Tuning a nanobody against a RelE/ParE family toxin

The target, a type II toxin-antitoxin system RelE/ParE family toxin from Cystobacterineae: MKLKVSFYATPRGGNPVQKYLHALADHEAAPLYASLRDIEVHGLKGTTASLRSIEGKLWELKVGRHRVFYVLLTGPEMVLLHACKKQGQKARKVDLELSRSRMKEVLEGD

The starting binder, a 118-residue nanobody: EVQLVESGGGLVQPGRSLTLSCAASGFNVNFYSMGWYRQAPGKQRELVAAIGIFSPDYADSVKGRFTISRDNAKNSIYLQMNSLRPEDTALYYCARGLSSDSGRNAVWGQGTQVTVSS

The predicted pose of the binder on its target:
């Protein structure tokens, strides 16, 4: 079965990556949605966006000036954990810590 | 409260059709990968149909016969099962998330029984 995309859910049911994408102007959001659609329809090799391993199961998708952190699950499923704007060549420590915390919530479950 | 409630199971003859429904509450189905699983007695649970944010996909055993869909207005997903076979007999589950390792993202329904008798 091909990879499917979903948004991380907070304990209260919120979707911070969905909120991030919704807040973008259409011309910024469109390439992000196009990359996610290409990944879902054609798999990870279906995108020209940069994919980078960060640590363990934590990965980063870069599209333009946007970083989207994600985890791959055995579905296969791509869970989008956190999104932020680039501040330099490396991801900021705060964004990595938040992404790692959310990944732990997803992997460990309750 | 986050819940999934399946319905539409029953006893049908081979070659017939059946529609399963899954009503979601406490979250928006549009933001998640959703799936239909089945488990026959003595067998492992298997994912038979999935729908992501953008597209559906199917296990080879059901491709061309089963169709997963989403109705945003009713916050529901469906499984249309055509040309049913005895091998399709199973307890069918709706799920948010596509894997047991989805953690907090994973939510399961209680299941609905489908029996295809020859």
């Amino acid at each position: 079965m091909k990879l499917k995309v979903s948004f991380y859910a907070t304990p209260r049911g919120g979707n911070p990556v969905q909120k991030y994408l919704h807040a973008l102007a259409d011309h910024e959001a469109a390439p992000l949605y196009a990359s996610l659609r290409d990944i879902e329809v054609h798999g990870l090799k279906g995108t020209t966006a940069s994919l980078r391993s960060i640590e363990g199961k934590l990965w980063e998708l870069k599209v333009g000036r946007h970083r989207v952190f994600y985890v791959l699950l055995t579905g296969p499923e791509m869970v989008l954990l956190h999104a932020c704007k680039k501040q330099g060549q490396k991801a900021r420590k705060v964004d990595l810590e938040l992404s790692r915390s959310r990944m732990k919530e997803v992997l460990e479950g309750d | 409260e986050v819940q999934l409630v399946e319905s539409g199971g029953g006893l049908v003859q081979p070659g017939r059709s059946l529609t399963l429904s899954c009503a979601a509450s406490g979250f928006n189905v549009n933001f998640y990968s959703m799936g239909w699983y089945r488990q026959a007695p003595g067998k492992q649970r298997e994912l038979v149909a999935a729908i992501g944010i953008f597209s559906p996909d199917y296990a080879d055993s059901v491709k061309g016969r089963f169709t997963i869909s989403r109705d945003n207005a009713k916050n529901s997903i469906y499984l249309q099962m055509n040309s049913l076979r005895p091998e399709d007999t199973a307890l069918y589950y709706c799920a948010r998330g596509l894997s047991s390792d989805s953690g907090r993202n994973a939510v399961w329904g209680q299941g609905t029984q489908v029996t295809v008798s020859s």

The site centers on the toxin's first strand, K4 to F7, and a helix carrying its Y33, L36, R37 and E40. The nanobody's CDR1 loop hydrogen-bonds to that strand, while CDR2 touches both strand and helix. CDR3 reaches the region around target L73, T74 and E77, along with the toxin's C-terminal end.

Each effect reported here, like each structure, comes from a computer prediction rather than a measurement. Numbering is sequential along each chain, with no antibody scheme, and residues belong to the nanobody unless marked as the target's. Each mutant is built from and compared with the baseline, meaning the best design so far.

1. Mutant S33→L; predicted target binding is diminished. In CDR1, serine hydrogen-bonds to the backbone of target V5 and rests against target E77. Leucine contacts target K4, S6 and E77 but gives up that bond, and Y32, F54 and N105 each lose a hydrogen bond too. The larger side chain may be nudging all three loops out of place.

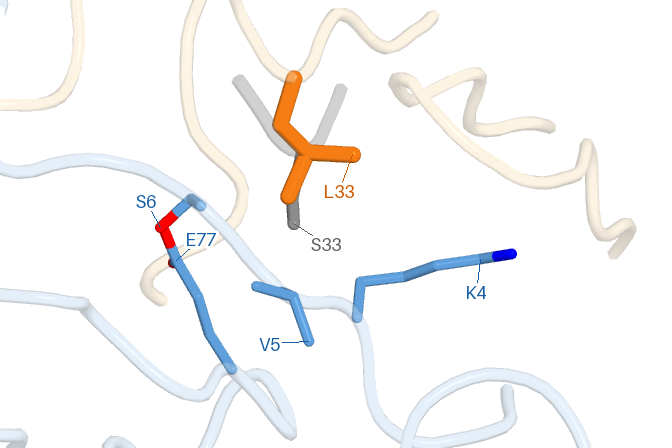
S33→L near target K4, V5, S6 and E77, with the old side chain gray, the new one orange and target residues blue. Each close-up shows one of several predicted models, with close polar atoms joined by dashes; the discussion ignores those that don't recur across predictions.

2. D57→Y — predicted call: far worse. This CDR2 aspartate lies against target M1 and K2, hydrogen-bonding to the latter's backbone. With tyrosine, the nanobody cannot be placed reliably, so there are no new contacts to read. A short polar side chain probably fits the toxin's N-terminus better than a bulky ring does.

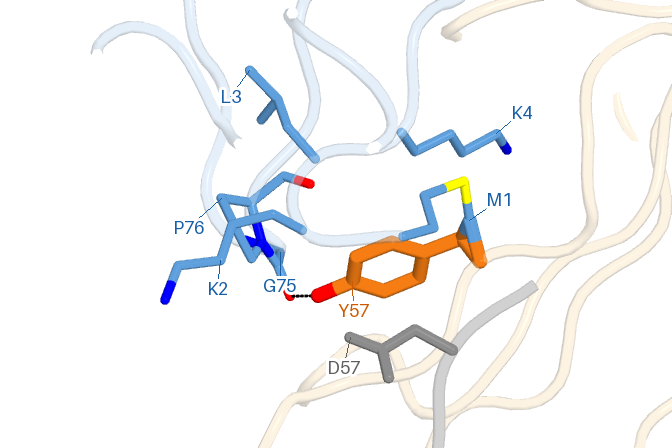
D57→Y beside target M1, K2, L3 and K4.

3. The way I see it, G52→Q with L98→R and D101→M is a large loss for predicted binding. G52 in CDR2 grazes target K4, V5 and E40. In CDR3, L98 contacts target K4 and E77, and D101 contacts target L73. The mutant has no dependable bound arrangement. Crowding at 52 or a positive charge near target K4 could be responsible, but the substitutions cannot be separated.

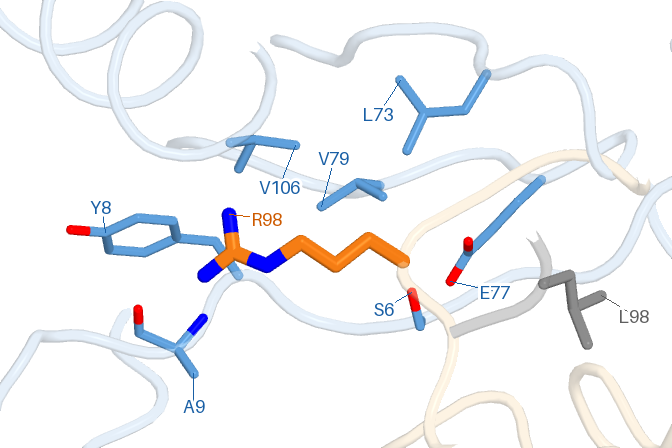
L98→R laid onto the earlier design's pose, with target S6, L73, E77 and V79.

4. The modeled complex suggests that S55→T with S100→E and A106→V tightens binding relative to the baseline. In CDR2, threonine keeps serine's side-chain and backbone hydrogen bonds to target K4 and E40 while adding a methyl group. CDR3 positions 100 and 106 have no lasting target contact before or after, and N105 loses its bond to the backbone of target F7. These contacts do not explain the gain. All three substitutions carry forward as the new baseline.

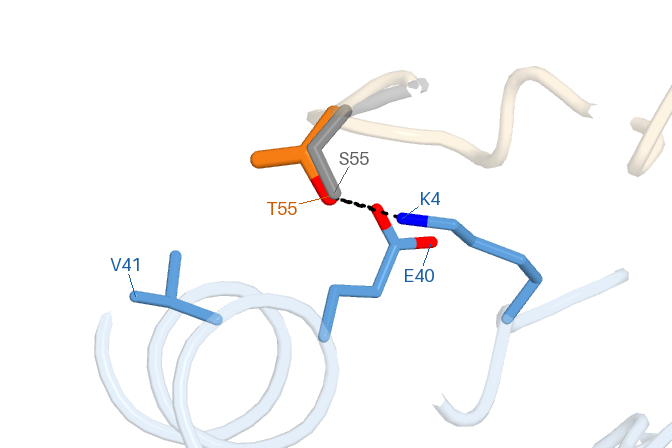
S55→T with target K4, E40 and V41.

5. Mutant F54→A; predicted target binding is sharply diminished. This CDR2 phenylalanine lies on the target helix against Y33, L36, R37 and E40. An aromatic ring can cover both hydrophobic side chains and the carbon stems of charged ones. Alanine leaves only a methyl group, and no convincing complex emerges, which suggests that the ring is an anchor.

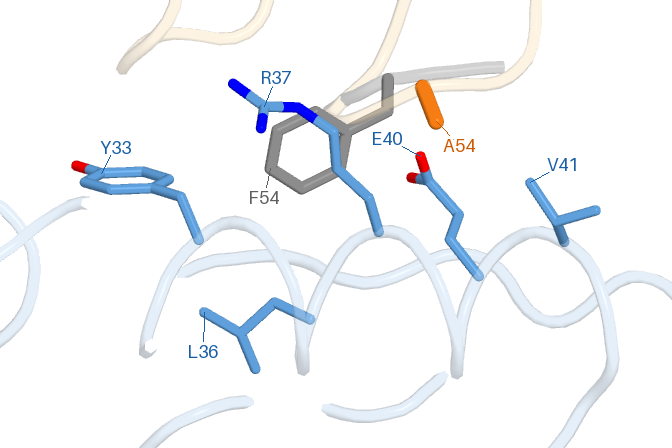
F54→A facing target Y33, L36, R37 and E40.

6. N105→Y — predicted call: no real difference. In CDR3, asparagine only brushes target V106. Tyrosine settles against target L73, E77, V79 and V106 and hydrogen-bonds to that glutamate. It looks like a better fit, and the contacts do not explain why it earns nothing. The baseline keeps N105.

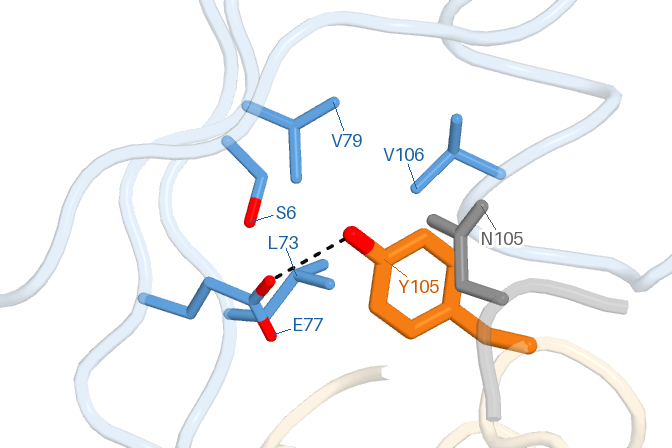
N105→Y among target L73, E77, V79 and V106.

7. As I read the prediction, F31→Y with F54→K and G97→R is a heavy loss for binding. In the baseline, F31 of CDR1 contacts target F7, N15 and Q18, F54 covers the helix, and G97 of CDR3 skims target E77. The mutant's placement is uncertain. Removing the F54 ring could be enough, judging by the alanine mutant, though the other substitutions may contribute.

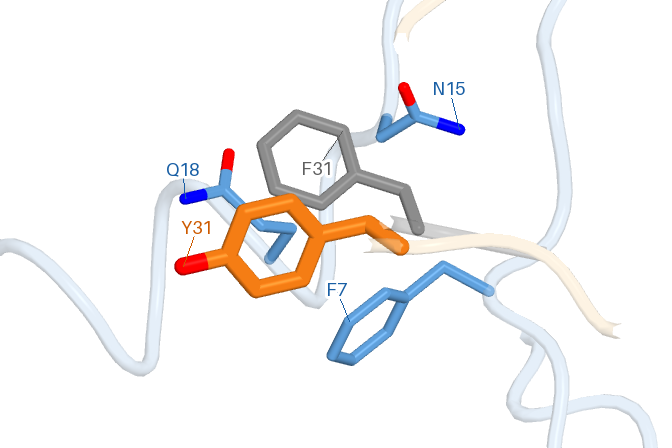
F31→Y laid onto the earlier design's pose, beside target F7, N15 and Q18.

8. Modeling suggests that S33→Q greatly loosens binding to the target. In this baseline, serine hydrogen-bonds to target S6 as well as to the backbone of target V5. Glutamine can form hydrogen bonds too, yet it yields no trustworthy complex. Together with the leucine result, this points to a shortage of room beside the strand, whatever the side chain's polarity.

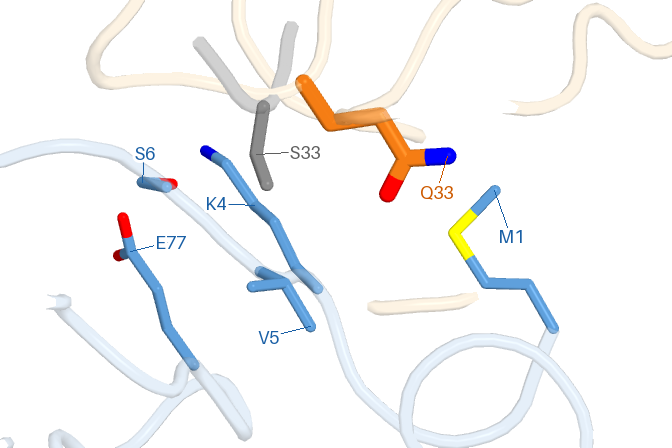
S33→Q near target K4, V5, S6 and E77.

9. Mutant Y32→F, S102→Y and R104→L; computed target binding is greatly diminished. Without its hydroxyl, CDR1 residue 32 loses its hydrogen bond to target N15, and its packing shifts from target A9 to Q18. In CDR3, residue 102 trades light contact with the toxin's C-terminal end for packing against target L73, while L104 finds no steady partner. P56 also loses its backbone bond to target K4. The missing bonds may matter, but no single substitution can be blamed.

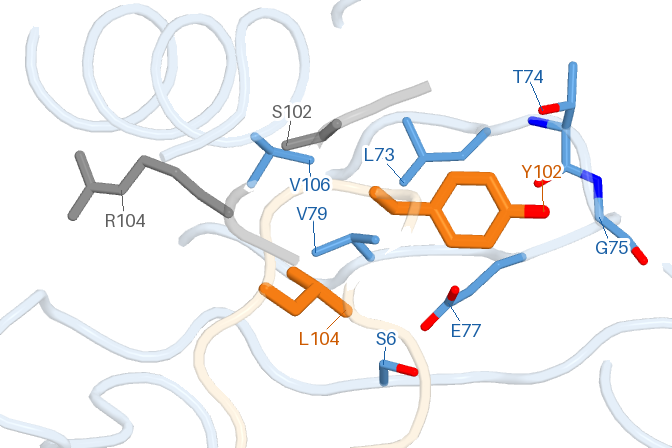
S102→Y and R104→L with target L73, T74, E77 and V106.

10. R104→N — predicted call: far worse. With asparagine, the nanobody has no well-defined position on the toxin. Arginine forms a salt bridge with target E105 in the starting design, but in this baseline it merely grazes target G109, so its contacts do not explain the drop. Its positive charge may help near the toxin's acidic tail, or it may support the shape of CDR3.

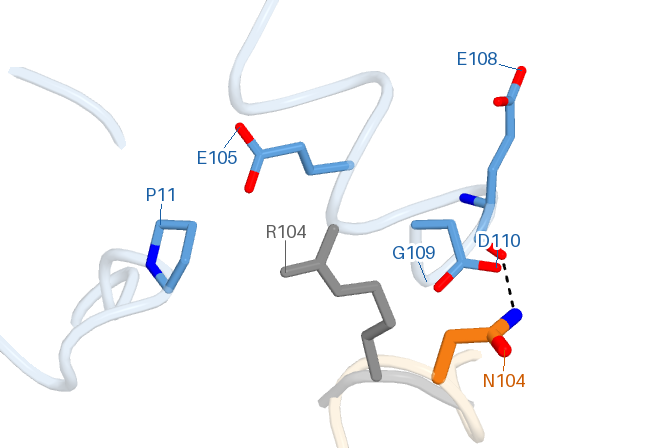
R104→N near target E105, E108, G109 and D110.

11. The way I see it, A50→Q with S99→L and D101→Q is a major loss for modeled binding. A50 in CDR2 lightly touches target M1 and K4. In CDR3, S99 contacts target L73 and E77, and D101 hydrogen-bonds to target T74. All three replacements are larger, and no reliable complex results. Crowding and lost polar contacts are both plausible causes.

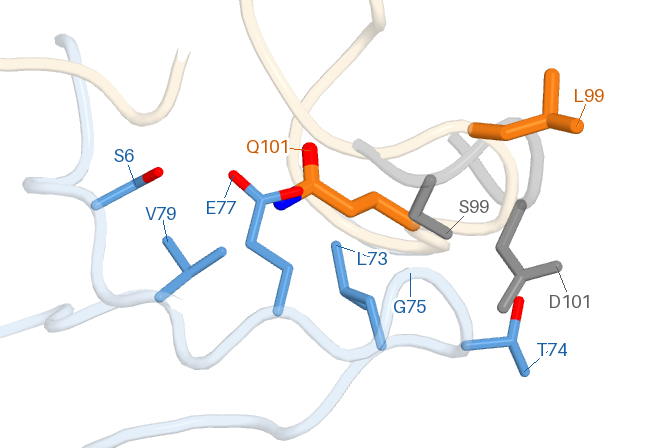
S99→L and D101→Q laid onto the earlier design's pose, near target L73, T74 and E77.

12. The modeled complex suggests that I53→A with T55→S and P56→T, all in CDR2, loosens binding. Alanine retains isoleucine's contacts with target V5, F7 and E40 and adds a backbone bond to that valine. Positions 55 and 56, however, both lose their backbone bonds to target K4. In CDR1, F31 stops packing against target F7 and Q18, and Y32 loses its bond to target N15. New contacts from S33 and F54 apparently fail to compensate.

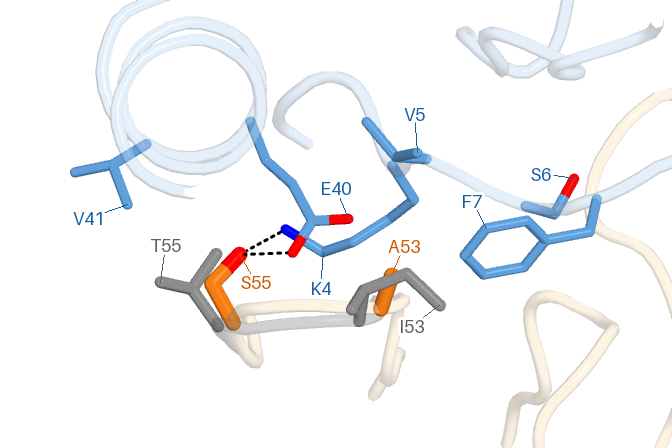
T55→S and I53→A with target K4, V5, F7 and E40.

13. Mutant I53→L; predicted target binding is enhanced. Leucine keeps the packing against target V5 and F7 and the backbone bond to target E40, and adds a backbone-to-backbone hydrogen bond with target V5. Isoleucine branches right beside the main chain, so moving the branch outward may let the backbones meet. A53 makes the same bond in the previous, poorer mutant, so the bond alone guarantees nothing. L53 joins the baseline.

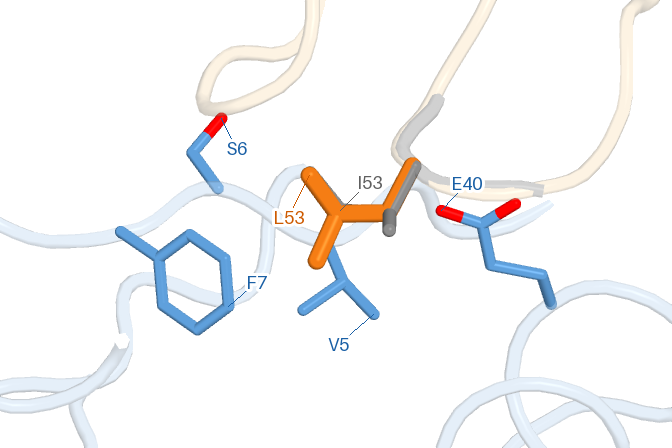
I53→L beside target V5, S6, F7 and E40.

14. S33→A — predicted call: about the same. Alanine gives up serine's hydrogen bonds to target V5 and S6 and rests against target E77, while L53 gains contact with target S6. Those bonds seem replaceable. Since leucine and glutamine both fare badly here, small size probably matters more than the hydroxyl. The baseline keeps S33.

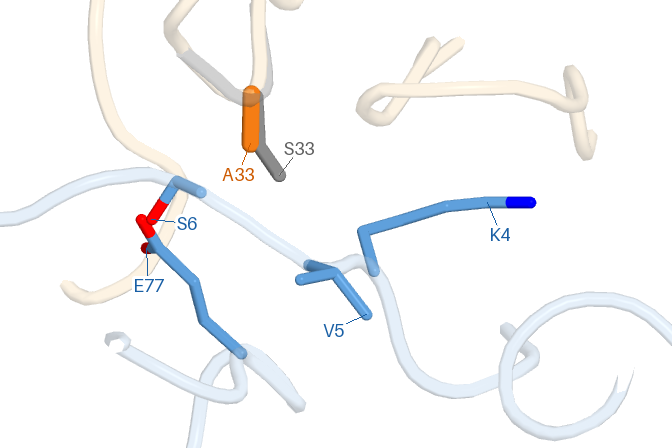
S33→A near target K4, V5, S6 and E77.

15. As I read the prediction, G52→E with G103→R and R104→N is a large loss for binding. G52 sits close to target E40, an awkward neighbor for another glutamate. In the current baseline, G103 and R104 make backbone-to-backbone bonds with target L107 and V106, respectively. The mutant cannot be positioned with confidence. R104→N is damaging alone in an earlier baseline, so this says little about either glycine.

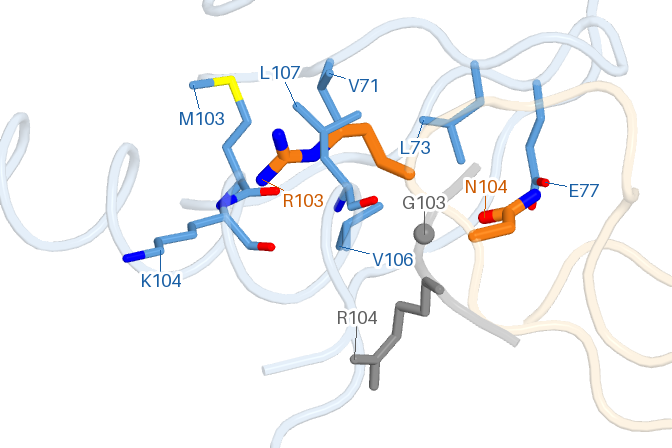
G103→R and R104→N laid onto the earlier design's pose, with target L73, V106 and L107.

16. The modeled complex suggests that T55→D loosens binding to the target. Aspartate gains a salt bridge with target K2 and contact with target V41, but loses threonine's side-chain hydrogen bonds to target K4 and E40. The bonds from S33 to target S6 and from P56 to target K4 also disappear. A hydroxyl can both donate and accept hydrogen bonds, which likely suits this lysine and glutamate pair better than a negative charge does.

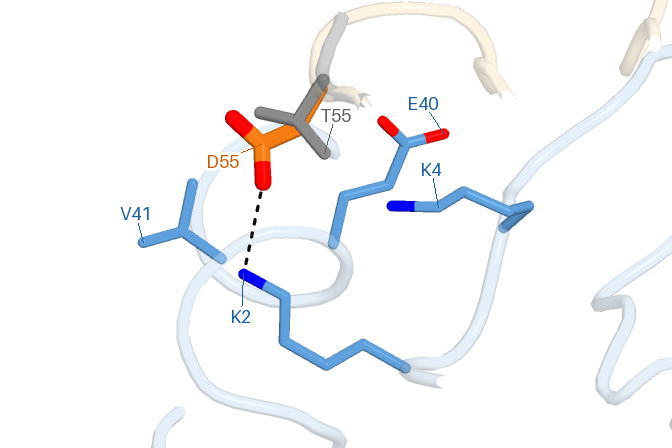
T55→D with target K2, K4, E40 and V41.

17. F54→H — predicted call: far worse. Histidine keeps a flat ring where phenylalanine meets target Y33, L36, R37 and E40, yet the prediction settles on no credible complex. Its ring is smaller and more polar. Read alongside alanine, this suggests that the helix needs a broad hydrophobic partner.

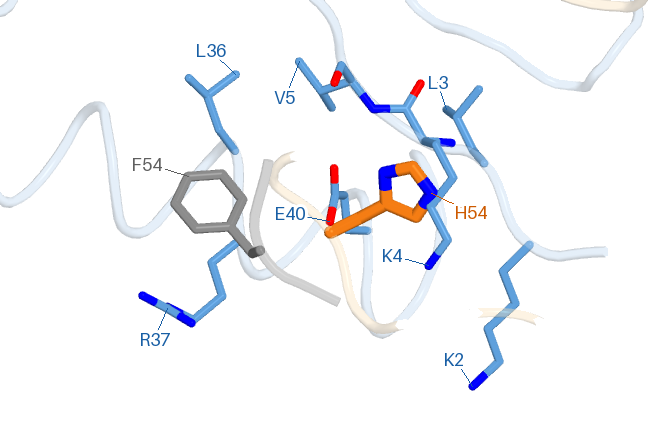
F54→H laid onto the earlier design's pose, near target V5, L36, R37 and E40.

18. The way I see it, S33→Y with L53→V and T55→Q is a severe loss for predicted binding. All three baseline residues bond to the toxin's first strand, and L53 and T55 also bond to target E40. The mutant's contacts are too uncertain to interpret. Tyrosine adds bulk at 33, valine restores branching beside the backbone, and glutamine removes the hydroxyl at 55, so any of them could contribute.

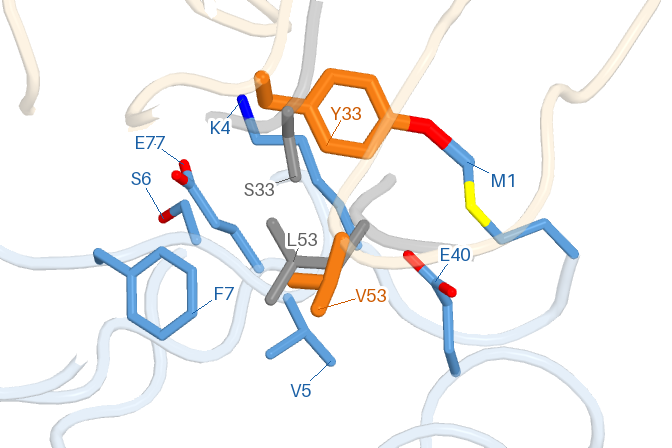
L53→V and S33→Y with target V5, S6, F7, E40 and E77.

The best design overall carries I53→L, S55→T, S100→E and A106→V. It is predicted to bind far better than the starting nanobody, and its interface is modeled with confidence.

Its sequence: EVQLVESGGGLVQPGRSLTLSCAASGFNVNFYSMGWYRQAPGKQRELVAAIGLFTPDYADSVKGRFTISRDNAKNSIYLQMNSLRPEDTALYYCARGLSEDSGRNVVWGQGTQVTVSS

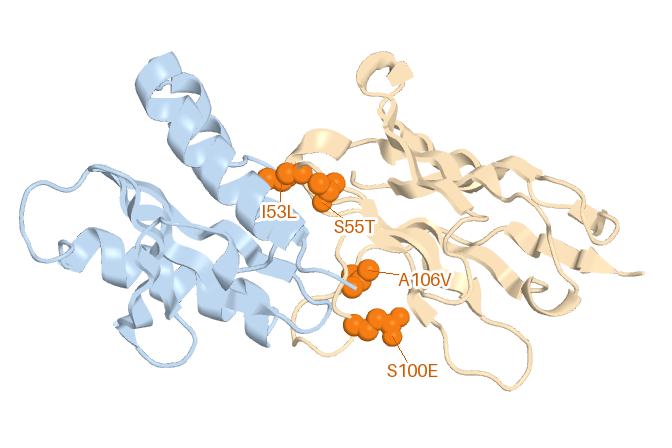
The whole final complex, with the target pale blue, the binder pale orange and the side chains that differ from the start as orange spheres.

So what does this toxin want from a binder? The predictions favor a CDR2 that holds its first strand and the neighboring helix together. That means a large hydrophobic ring at 54, leucine at 53 against target V5 and F7, and a small hydroxyl side chain at 55 bonding to target K4 and E40. At 57, aspartate suits the toxin's N-terminus much better than tyrosine.

In CDR1, the predictions favor a small residue at 33, either serine or alanine, and the best design keeps F31 against target F7 and Y32 bonded to target N15. In CDR3, it uses L98, S99 and D101 to cover target L73, T74 and E77, with G103 and R104 holding the C-terminal helix. Of these five CDR3 residues, only R104 is changed alone, and arginine is strongly preferred to asparagine.

The predictions argue against bulk at 33, a smaller or more polar residue at 54, and aspartate at 55. Enlarging G52 also looks risky, though it is only tried alongside other substitutions. Above all, they favor keeping the close fit along the toxin's strand and helix over simply adding contacts.